Client: The target is small ribosomal subunit protein uS8, with this sequence: MVMTDPISDMLTRIRNANTVRHEKLELPASKIKKEIAEILKREGFIRDYEYIEDSKQGVIRIFLKYGSSNERVITGLKRISKPGLRVYAKAGELPRVLGGLGIAIVSTSKGVMTDKEARQQQVGGEVLAYVW

The starting minibinder is: DEKERFLEKVERGEATLKEVNKFFRDRNKMVASLRGKISSRDMDRLSEIAVDVMIWYLYSLADPGSEEARREMADKAREFLSVFEEYDRRVRAQ

The two are predicted to dock like this:
Amino acid sequence: MVMTDPISDMLTRIRNANTVRHEKLELPASKIKKEIAEILKREGFIRDYEYIEDSKQGVIRIFLKYGSSNERVITGLKRISKPGLRVYAKAGELPRVLGGLGIAIVSTSKGVMTDKEARQQQVGGEVLAYVW
Amino acid sequence: DEKERFLEKVERGEATLKEVNKFFRDRNKMVASLRGKISSRDMDRLSEIAVDVMIWYLYSLADPGSEEARREMADKAREFLSVFEEYDRRVRAQ
């Protein structure tokens, strides 16, 4: 059986590592995964990420972030749009995730961005995931 | 009462975007009002239910003919309100 949703796999791996308080995790690289990791870093959900070249598509190493009392910075991740049911929303249809404390990751004609960025640019797109 | 009338509109597919946005703004204020006042486990539960309402809303947009998606959104919103009231009551009793 092959993986049919690499984004869902990425989110599941992050959730599992975050739950047990691992400092880092590694997963096969791809363009969309790097774009998601960049958003997570930019929005403060992960400490950092790096790309590690190998003889194939490479590896993404993600450095997870925890508070001073070892509390999770990422409290939840949910895959929204899936191969079996694609979910699109117009900019005005994207409510703030928990009043802005969480984010939606949206694939738009202007690139992969957060719900806040999509709203500012007045574009809609495919809602890939929620993170909070 | 007012929120139940809104949720009945949701089930019937009659809620406007303006009404939906107001509901989510109110919901976000409810979550915020309990932050730091309930356990992290209880906040995680409330937050996840709150996010699930949004997910079913987005599914109802993806398939506008789906009575199931509208019903699930309304049911999740009712669950959110019930859990919020339980936690809010607990906080007020302290």

Consultant: Every structure and binding effect we discuss is a computer prediction, not a measurement.

Client: The first round changes the binder's Glu19 to Asp and Asp42 to Glu. Is that expected to keep, gain or lose binding?

Consultant: Likely to keep it, so the starting design remains the current lead. Position 19 in helix 2 and position 42 in helix 3 have no steady hold on the target before or after, and both stay negatively charged.

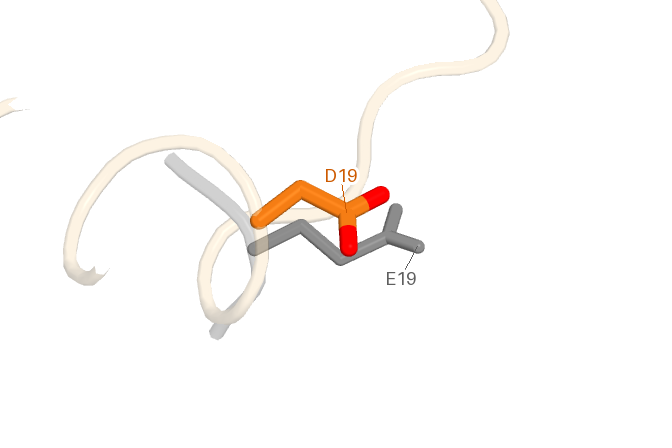
Glu19 to Asp, with no target residue near enough to draw; close-ups show the old side chain in gray, the new in orange and target residues in blue. The close-ups each come from a single predicted structure, whose polar contacts are dashed; the discussion ignores those that don't recur across predictions.

Client: What is the net effect of Lys3 to Tyr with Asn21 to Met?

Consultant: A large predicted gain, and this becomes the current lead. Position 3, in helix 1, stays clear of the target. Asn21 had no lasting contact, but Met21 rests against the target's Pro95, and the binder's Tyr57 gains a hydrogen bond to the target's Glu93 backbone. A flexible, nonpolar methionine suits a proline ring, which makes it the likelier contributor, though the changes are not separated.

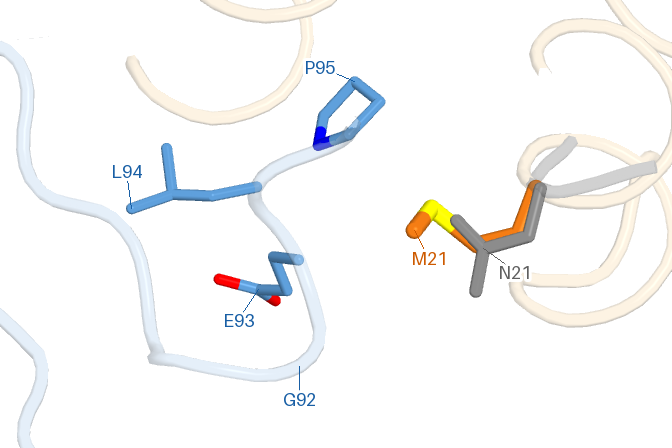
Asn21 to Met beside the target's Gly92, Glu93, Leu94 and Pro95.

Client: Does Val51 to Ile bind more tightly or more loosely than the current lead?

Consultant: Neither; it is predicted to bind about as well and is not kept. In helix 3, Val51 nestles among the target's Leu98, Tyr130 and Trp132. Isoleucine keeps Leu98 and Trp132 but loses Tyr130, so its extra carbon seems to add nothing.

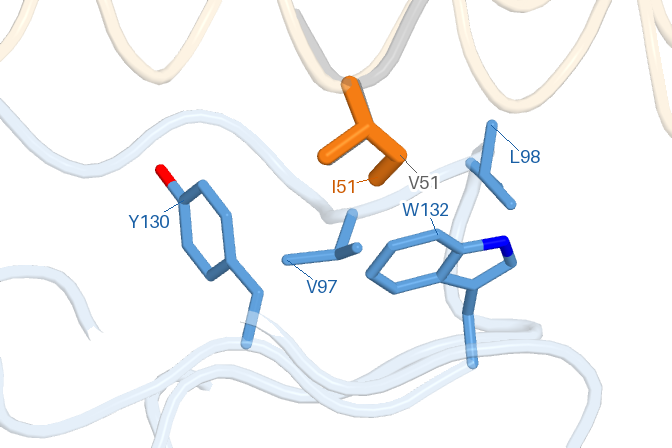
Val51 to Ile near the target's Val97, Leu98, Tyr130 and Trp132.

Client: Is Phe24 to Val bad news for binding?

Consultant: Yes, the predicted loss is large, so Phe24 stays. Both side chains reach the target's Pro95 from helix 2. With valine, the binder's Met21 picks up the target's Glu93, but Tyr57 loses both Pro95 and its hydrogen bond to Glu93, and Leu58 leaves the target's Val127. The cost may lie in unsettling these neighbours.

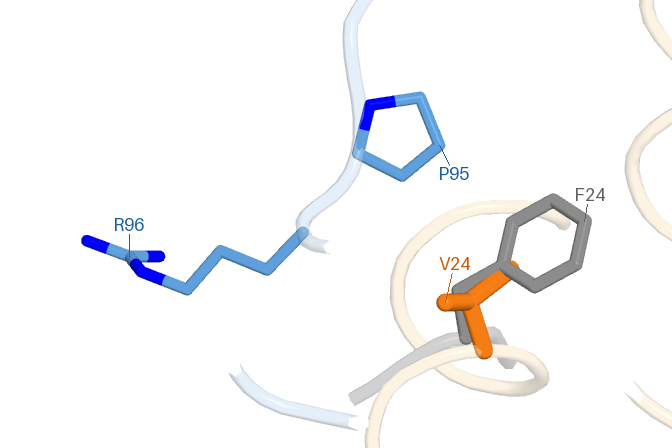
Phe24 to Val beside the target's Pro95 and Arg96.

Client: Should Glu48 to Gly with Leu61 to Arg keep, gain or lose binding?

Consultant: It is likely to lose binding, and both are dropped. In helix 3, Glu48 only grazed the target's Lys78 and Trp132, and glycine grazes just Trp132. Arg61 keeps leucine's contact with the target's Glu93 and adds a salt bridge. However, the binder's Tyr57 loses its hydrogen bond, and Leu58 trades the target's Val127 for Leu94. Glycine may also weaken the helix, so either change could be responsible.

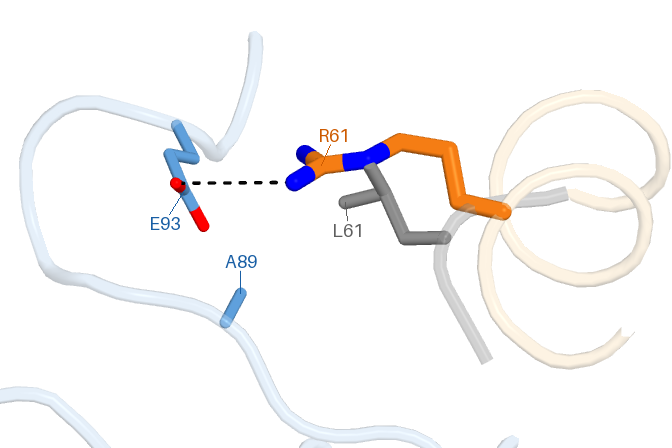
Leu61 to Arg near the target's Ala89 and Glu93.

Client: What is the net result of Tyr59 to Trp with Ala62 to Gly?

Consultant: A predicted loss, so neither is kept. These helix 3 positions covered the target's Leu85 and Val87. Tryptophan keeps Leu85, reaches Lys78 and Lys82 and hydrogen-bonds to the Ile80 backbone, but gives up Val87, which glycine merely brushes. The binder's Asp52 also loses its salt bridge to the target's Lys78, and Leu58 trades Val127 for Ile80. Uncovering nonpolar Val87 may outweigh the new contacts.

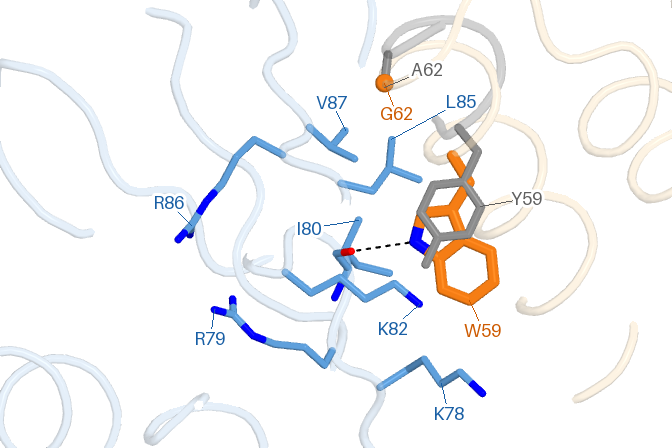
Tyr59 to Trp and Ala62 to Gly, with the target's Lys78, Ile80, Lys82, Leu85 and Val87.

Client: Is binding tighter or looser with Phe24 to Asp?

Consultant: Neither, in the prediction, and the current lead stands. Aspartate still meets the target's Pro95 and adds a hydrogen bond to the Arg96 backbone, while the binder's Asn28 gains one to Gly99. Against that, Met21 shifts from the target's Pro95 to Glu93, and Met54 loses Val97 and Tyr130. Polar bonds, which valine's side chain cannot offer, may compensate for the missing ring.

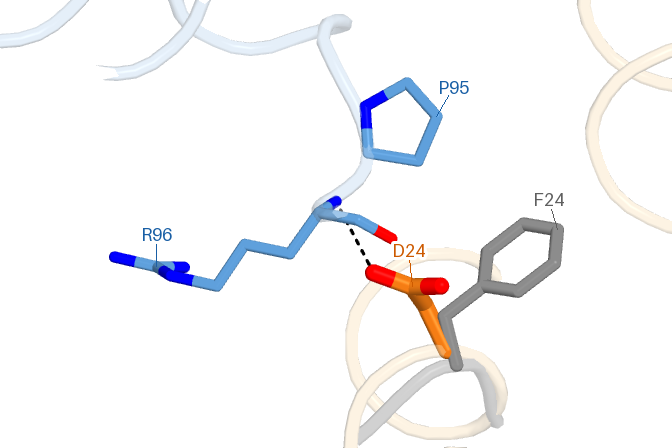
Phe24 to Asp beside the target's Pro95 and Arg96.

Client: Is Arg27 to Met bad news?

Consultant: No, it improves predicted binding and becomes the current lead. Arg27, in helix 2, skimmed the target's Arg96 and Leu98, whereas methionine makes no steady contact. Elsewhere, the binder's Met21 gains the target's Glu93, and Tyr59 gains Ile80. Removing a positive charge near Arg96 may relieve repulsion and let the surfaces settle together.

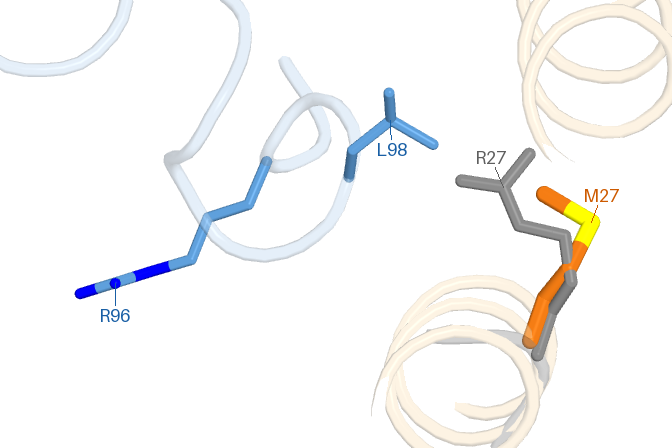
Arg27 to Met near the target's Arg96 and Leu98.

Client: On this new lead, does Val51 to Ile keep, gain or lose binding?

Consultant: Likely to keep it, and valine stays. This time isoleucine retains the target's Leu98, Tyr130 and Trp132 alike. That hydrophobic patch appears content with either branched side chain.

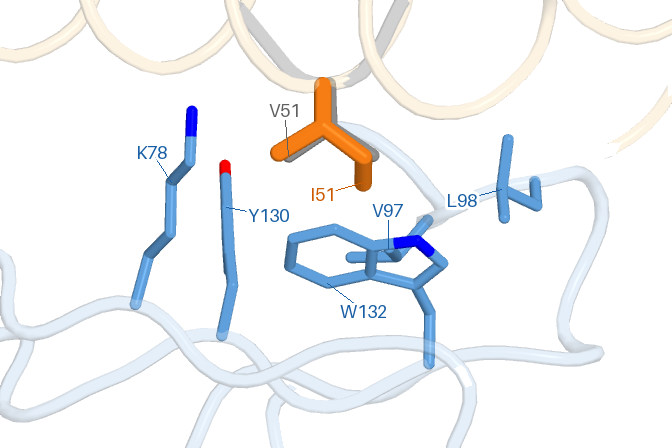
Val51 to Ile among the target's Lys78, Val97, Leu98, Tyr130 and Trp132.

Client: What is the net effect of Leu7 to Ala?

Consultant: Essentially none is predicted, and the change is set aside. Position 7 lies in helix 1, where neither side chain engages the target.

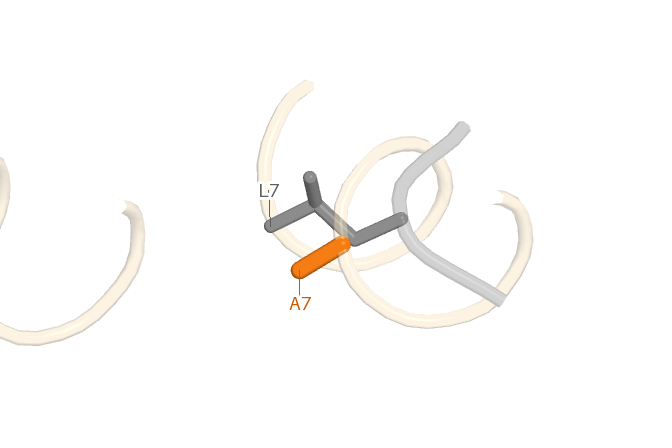
Leu7 to Ala, with no target residue close enough to draw.

Client: Does Asn28 to Leu tighten or loosen binding?

Consultant: It loosens predicted binding greatly, so Asn28 stays. From helix 2, asparagine hydrogen-bonds to the backbone of the target's Arg96 and Leu98 and lies against Leu98 and Gly99. Leucine touches Val97 and Leu98, but its side chain cannot form those bonds. The binder's Arg35 also loses the target's Leu101, and Val51 loses Leu98. This loop seems to need a polar partner for its backbone.

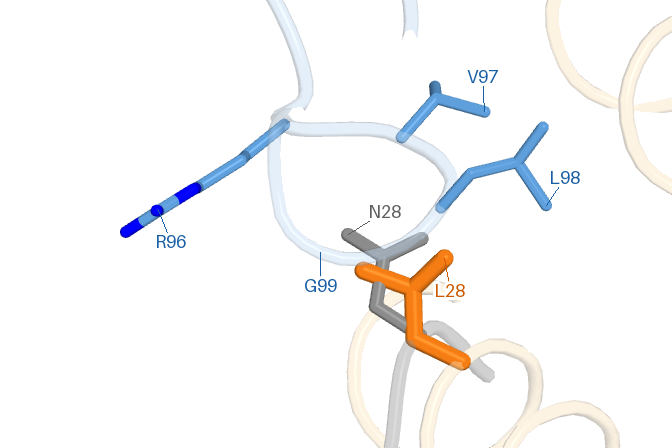
Asn28 to Leu along the target's Arg96, Val97, Leu98 and Gly99.

Client: Is Leu17 to Ala with Asn28 to Met bad news?

Consultant: Yes, a large loss is predicted, and both are dropped. Leu17, in helix 2, leaned on the target's Glu93, which alanine no longer reaches. Met28 keeps the target's Leu98 and Gly99 but lacks the backbone bonds. The binder's Arg35 again loses Leu101, and Met54 loses Val97 and Tyr130. This fits the previous round, though Ala17 may share the blame.

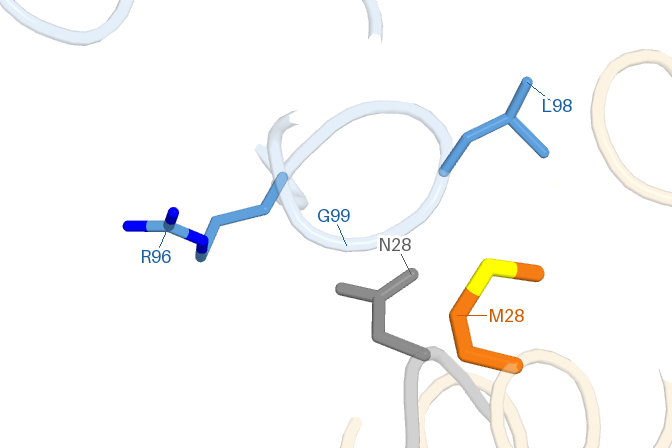
Asn28 to Met near the target's Arg96, Leu98 and Gly99.

Client: Is Glu48 to Lys expected to keep, gain or lose binding?

Consultant: Likely to keep it, leaving the current lead in place. Both side chains lie against the target's Trp132, presumably through their carbon stems, so the charge seems to matter little. The salt bridge from the binder's Asp52 to the target's Lys78 disappears without evident cost.

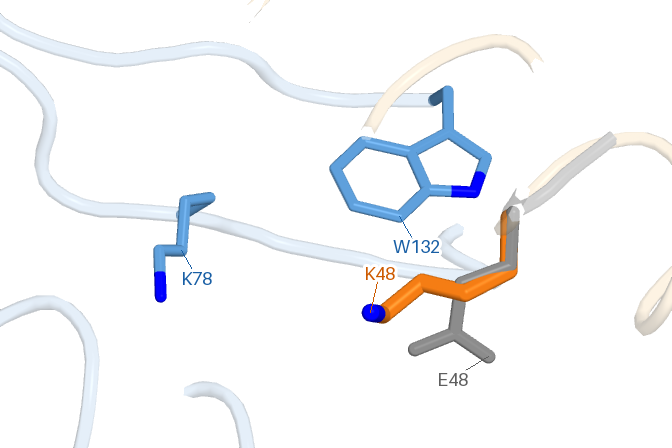
Glu48 to Lys beside the target's Lys78 and Trp132.

Client: What is the net effect of Asp44 to Leu with Tyr57 to Asn?

Consultant: A predicted loss, so neither is carried forward. In helix 3, Leu44 touches the target's Thr75 as aspartate did. Asn57, however, gives up tyrosine's contact with the target's Pro95 and its hydrogen bond to the Glu93 backbone. The binder's Met54 and Tyr59 lose contacts too. Asparagine is probably too short, making it the stronger suspect.

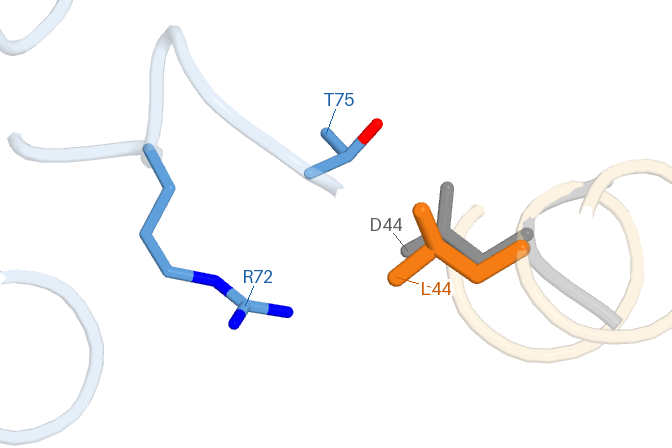
Asp44 to Leu near the target's Arg72 and Thr75.

Client: Does Phe24 to Tyr with Asp44 to Thr bind more tightly or more loosely?

Consultant: Far more loosely, by prediction, and the current lead stands. Tyr24 still meets the target's Pro95, but Thr44 lets go of Thr75. The binder's Arg35 loses the target's Leu101, and Tyr57 loses its hydrogen bond, as it did with Val24. The added hydroxyl may disturb that neighbourhood, but these contacts cannot tell us which change costs more.

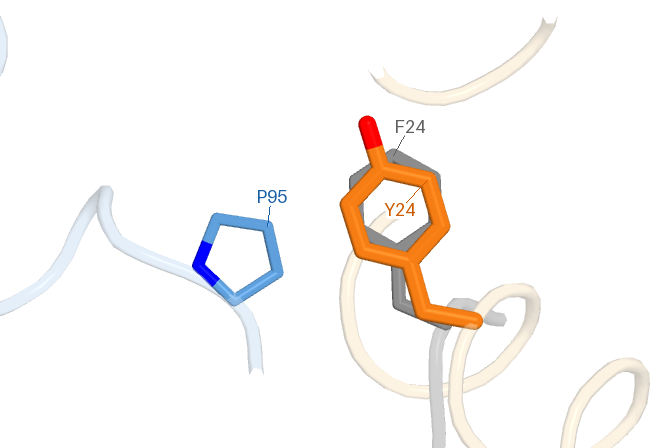
Phe24 to Tyr beside the target's Pro95.

Client: Is Leu17 to Ala with Asp52 to Glu bad news?

Consultant: Yes, predicted binding falls sharply, and neither is kept. Ala17 again leaves the target's Glu93, and Glu52, despite its unchanged charge, makes no salt bridge to Lys78. The binder's Asp44 loses Thr75, and Met54 loses Val97 and Tyr130. Since that bridge seemed dispensable with Lys48, I suspect Ala17, though it never appears alone.

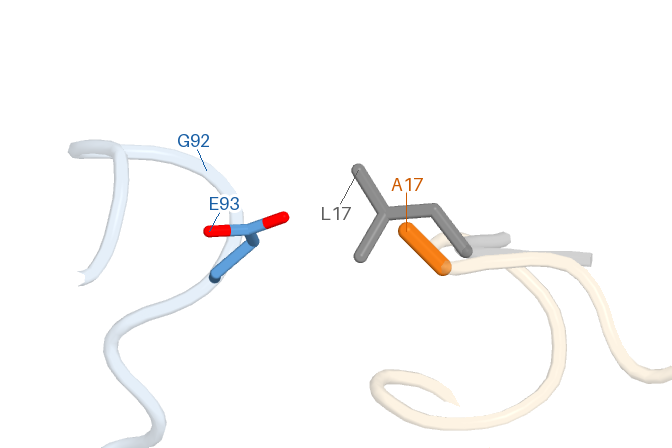
Leu17 to Ala near the target's Gly92 and Glu93.

Client: Will Asn28 to Phe with Asp44 to Asn keep, gain or lose binding?

Consultant: It is likely to lose binding, and both are dropped. Phe28 covers the target's Leu98 and Gly99 without the backbone hydrogen bonds, and the binder's Arg35 again loses Leu101. Asn44 only skims the target's Arg72 and Thr75. The missing bonds are a plausible cause, as with leucine and methionine.

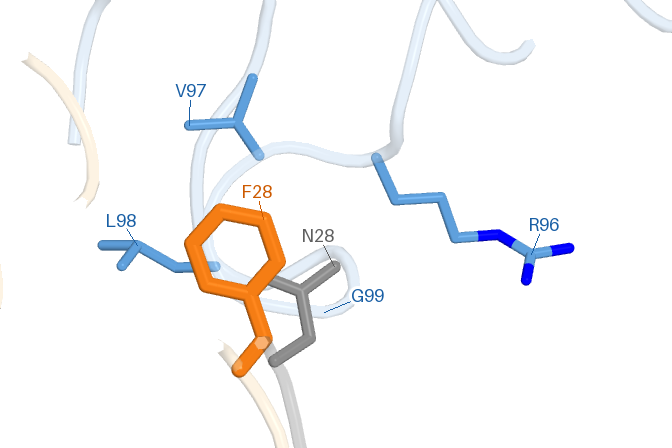
Asn28 to Phe along the target's Arg96, Val97, Leu98 and Gly99.

Client: Which design is best overall?

Consultant: The one carrying Lys3 to Tyr, Asn21 to Met and Arg27 to Met. It is predicted to bind far better than the start, with a confidently modelled interface: DEYERFLEKVERGEATLKEVMKFFRDMNKMVASLRGKISSRDMDRLSEIAVDVMIWYLYSLADPGSEEARREMADKAREFLSVFEEYDRRVRAQ

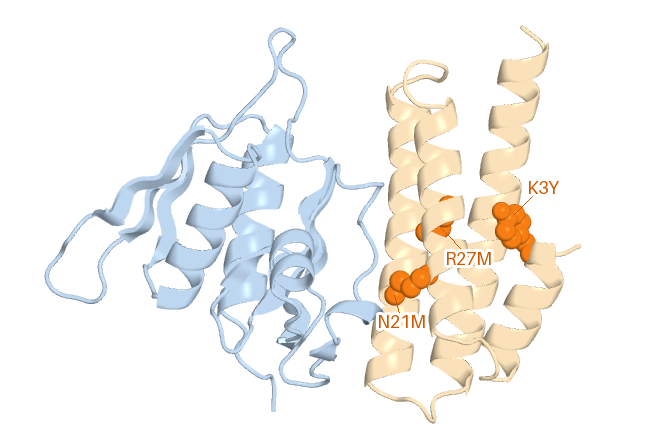
The final complex, with the target pale blue, the binder pale orange and side chains that differ from the start as orange spheres.

Client: What does this target want from a binder?

Consultant: The predictions favor helices 2 and 3 jointly gripping the target from Glu93 to Gly99. On the binder, that means Asn28 for backbone hydrogen bonds, nonpolar Leu17 and Met21 against the target's Glu93 and Pro95, and Tyr57 for both its ring and its hydrogen bond. Position 24 accepts phenylalanine or aspartate, and position 27 does better with methionine than arginine.

Helix 3 also supplies a hydrophobic face: valine or isoleucine at 51 for the target's Leu98, Tyr130 and Trp132, then Met54, Ile55 and Leu58 around the target's Tyr130, and Tyr59 and Ala62 over its Leu85 and Val87. Binder positions 7, 19, 42 and 48 tolerate at least some change.

The predictions argue against hydrophobic replacements for Asn28 and against valine at 24. With less certainty, because these changes come in pairs, they discourage shortening Leu17 or Tyr57, tyrosine at 24 and glycine in helix 3. Salt bridges appear to count for less than backbone hydrogen bonds and close nonpolar contact.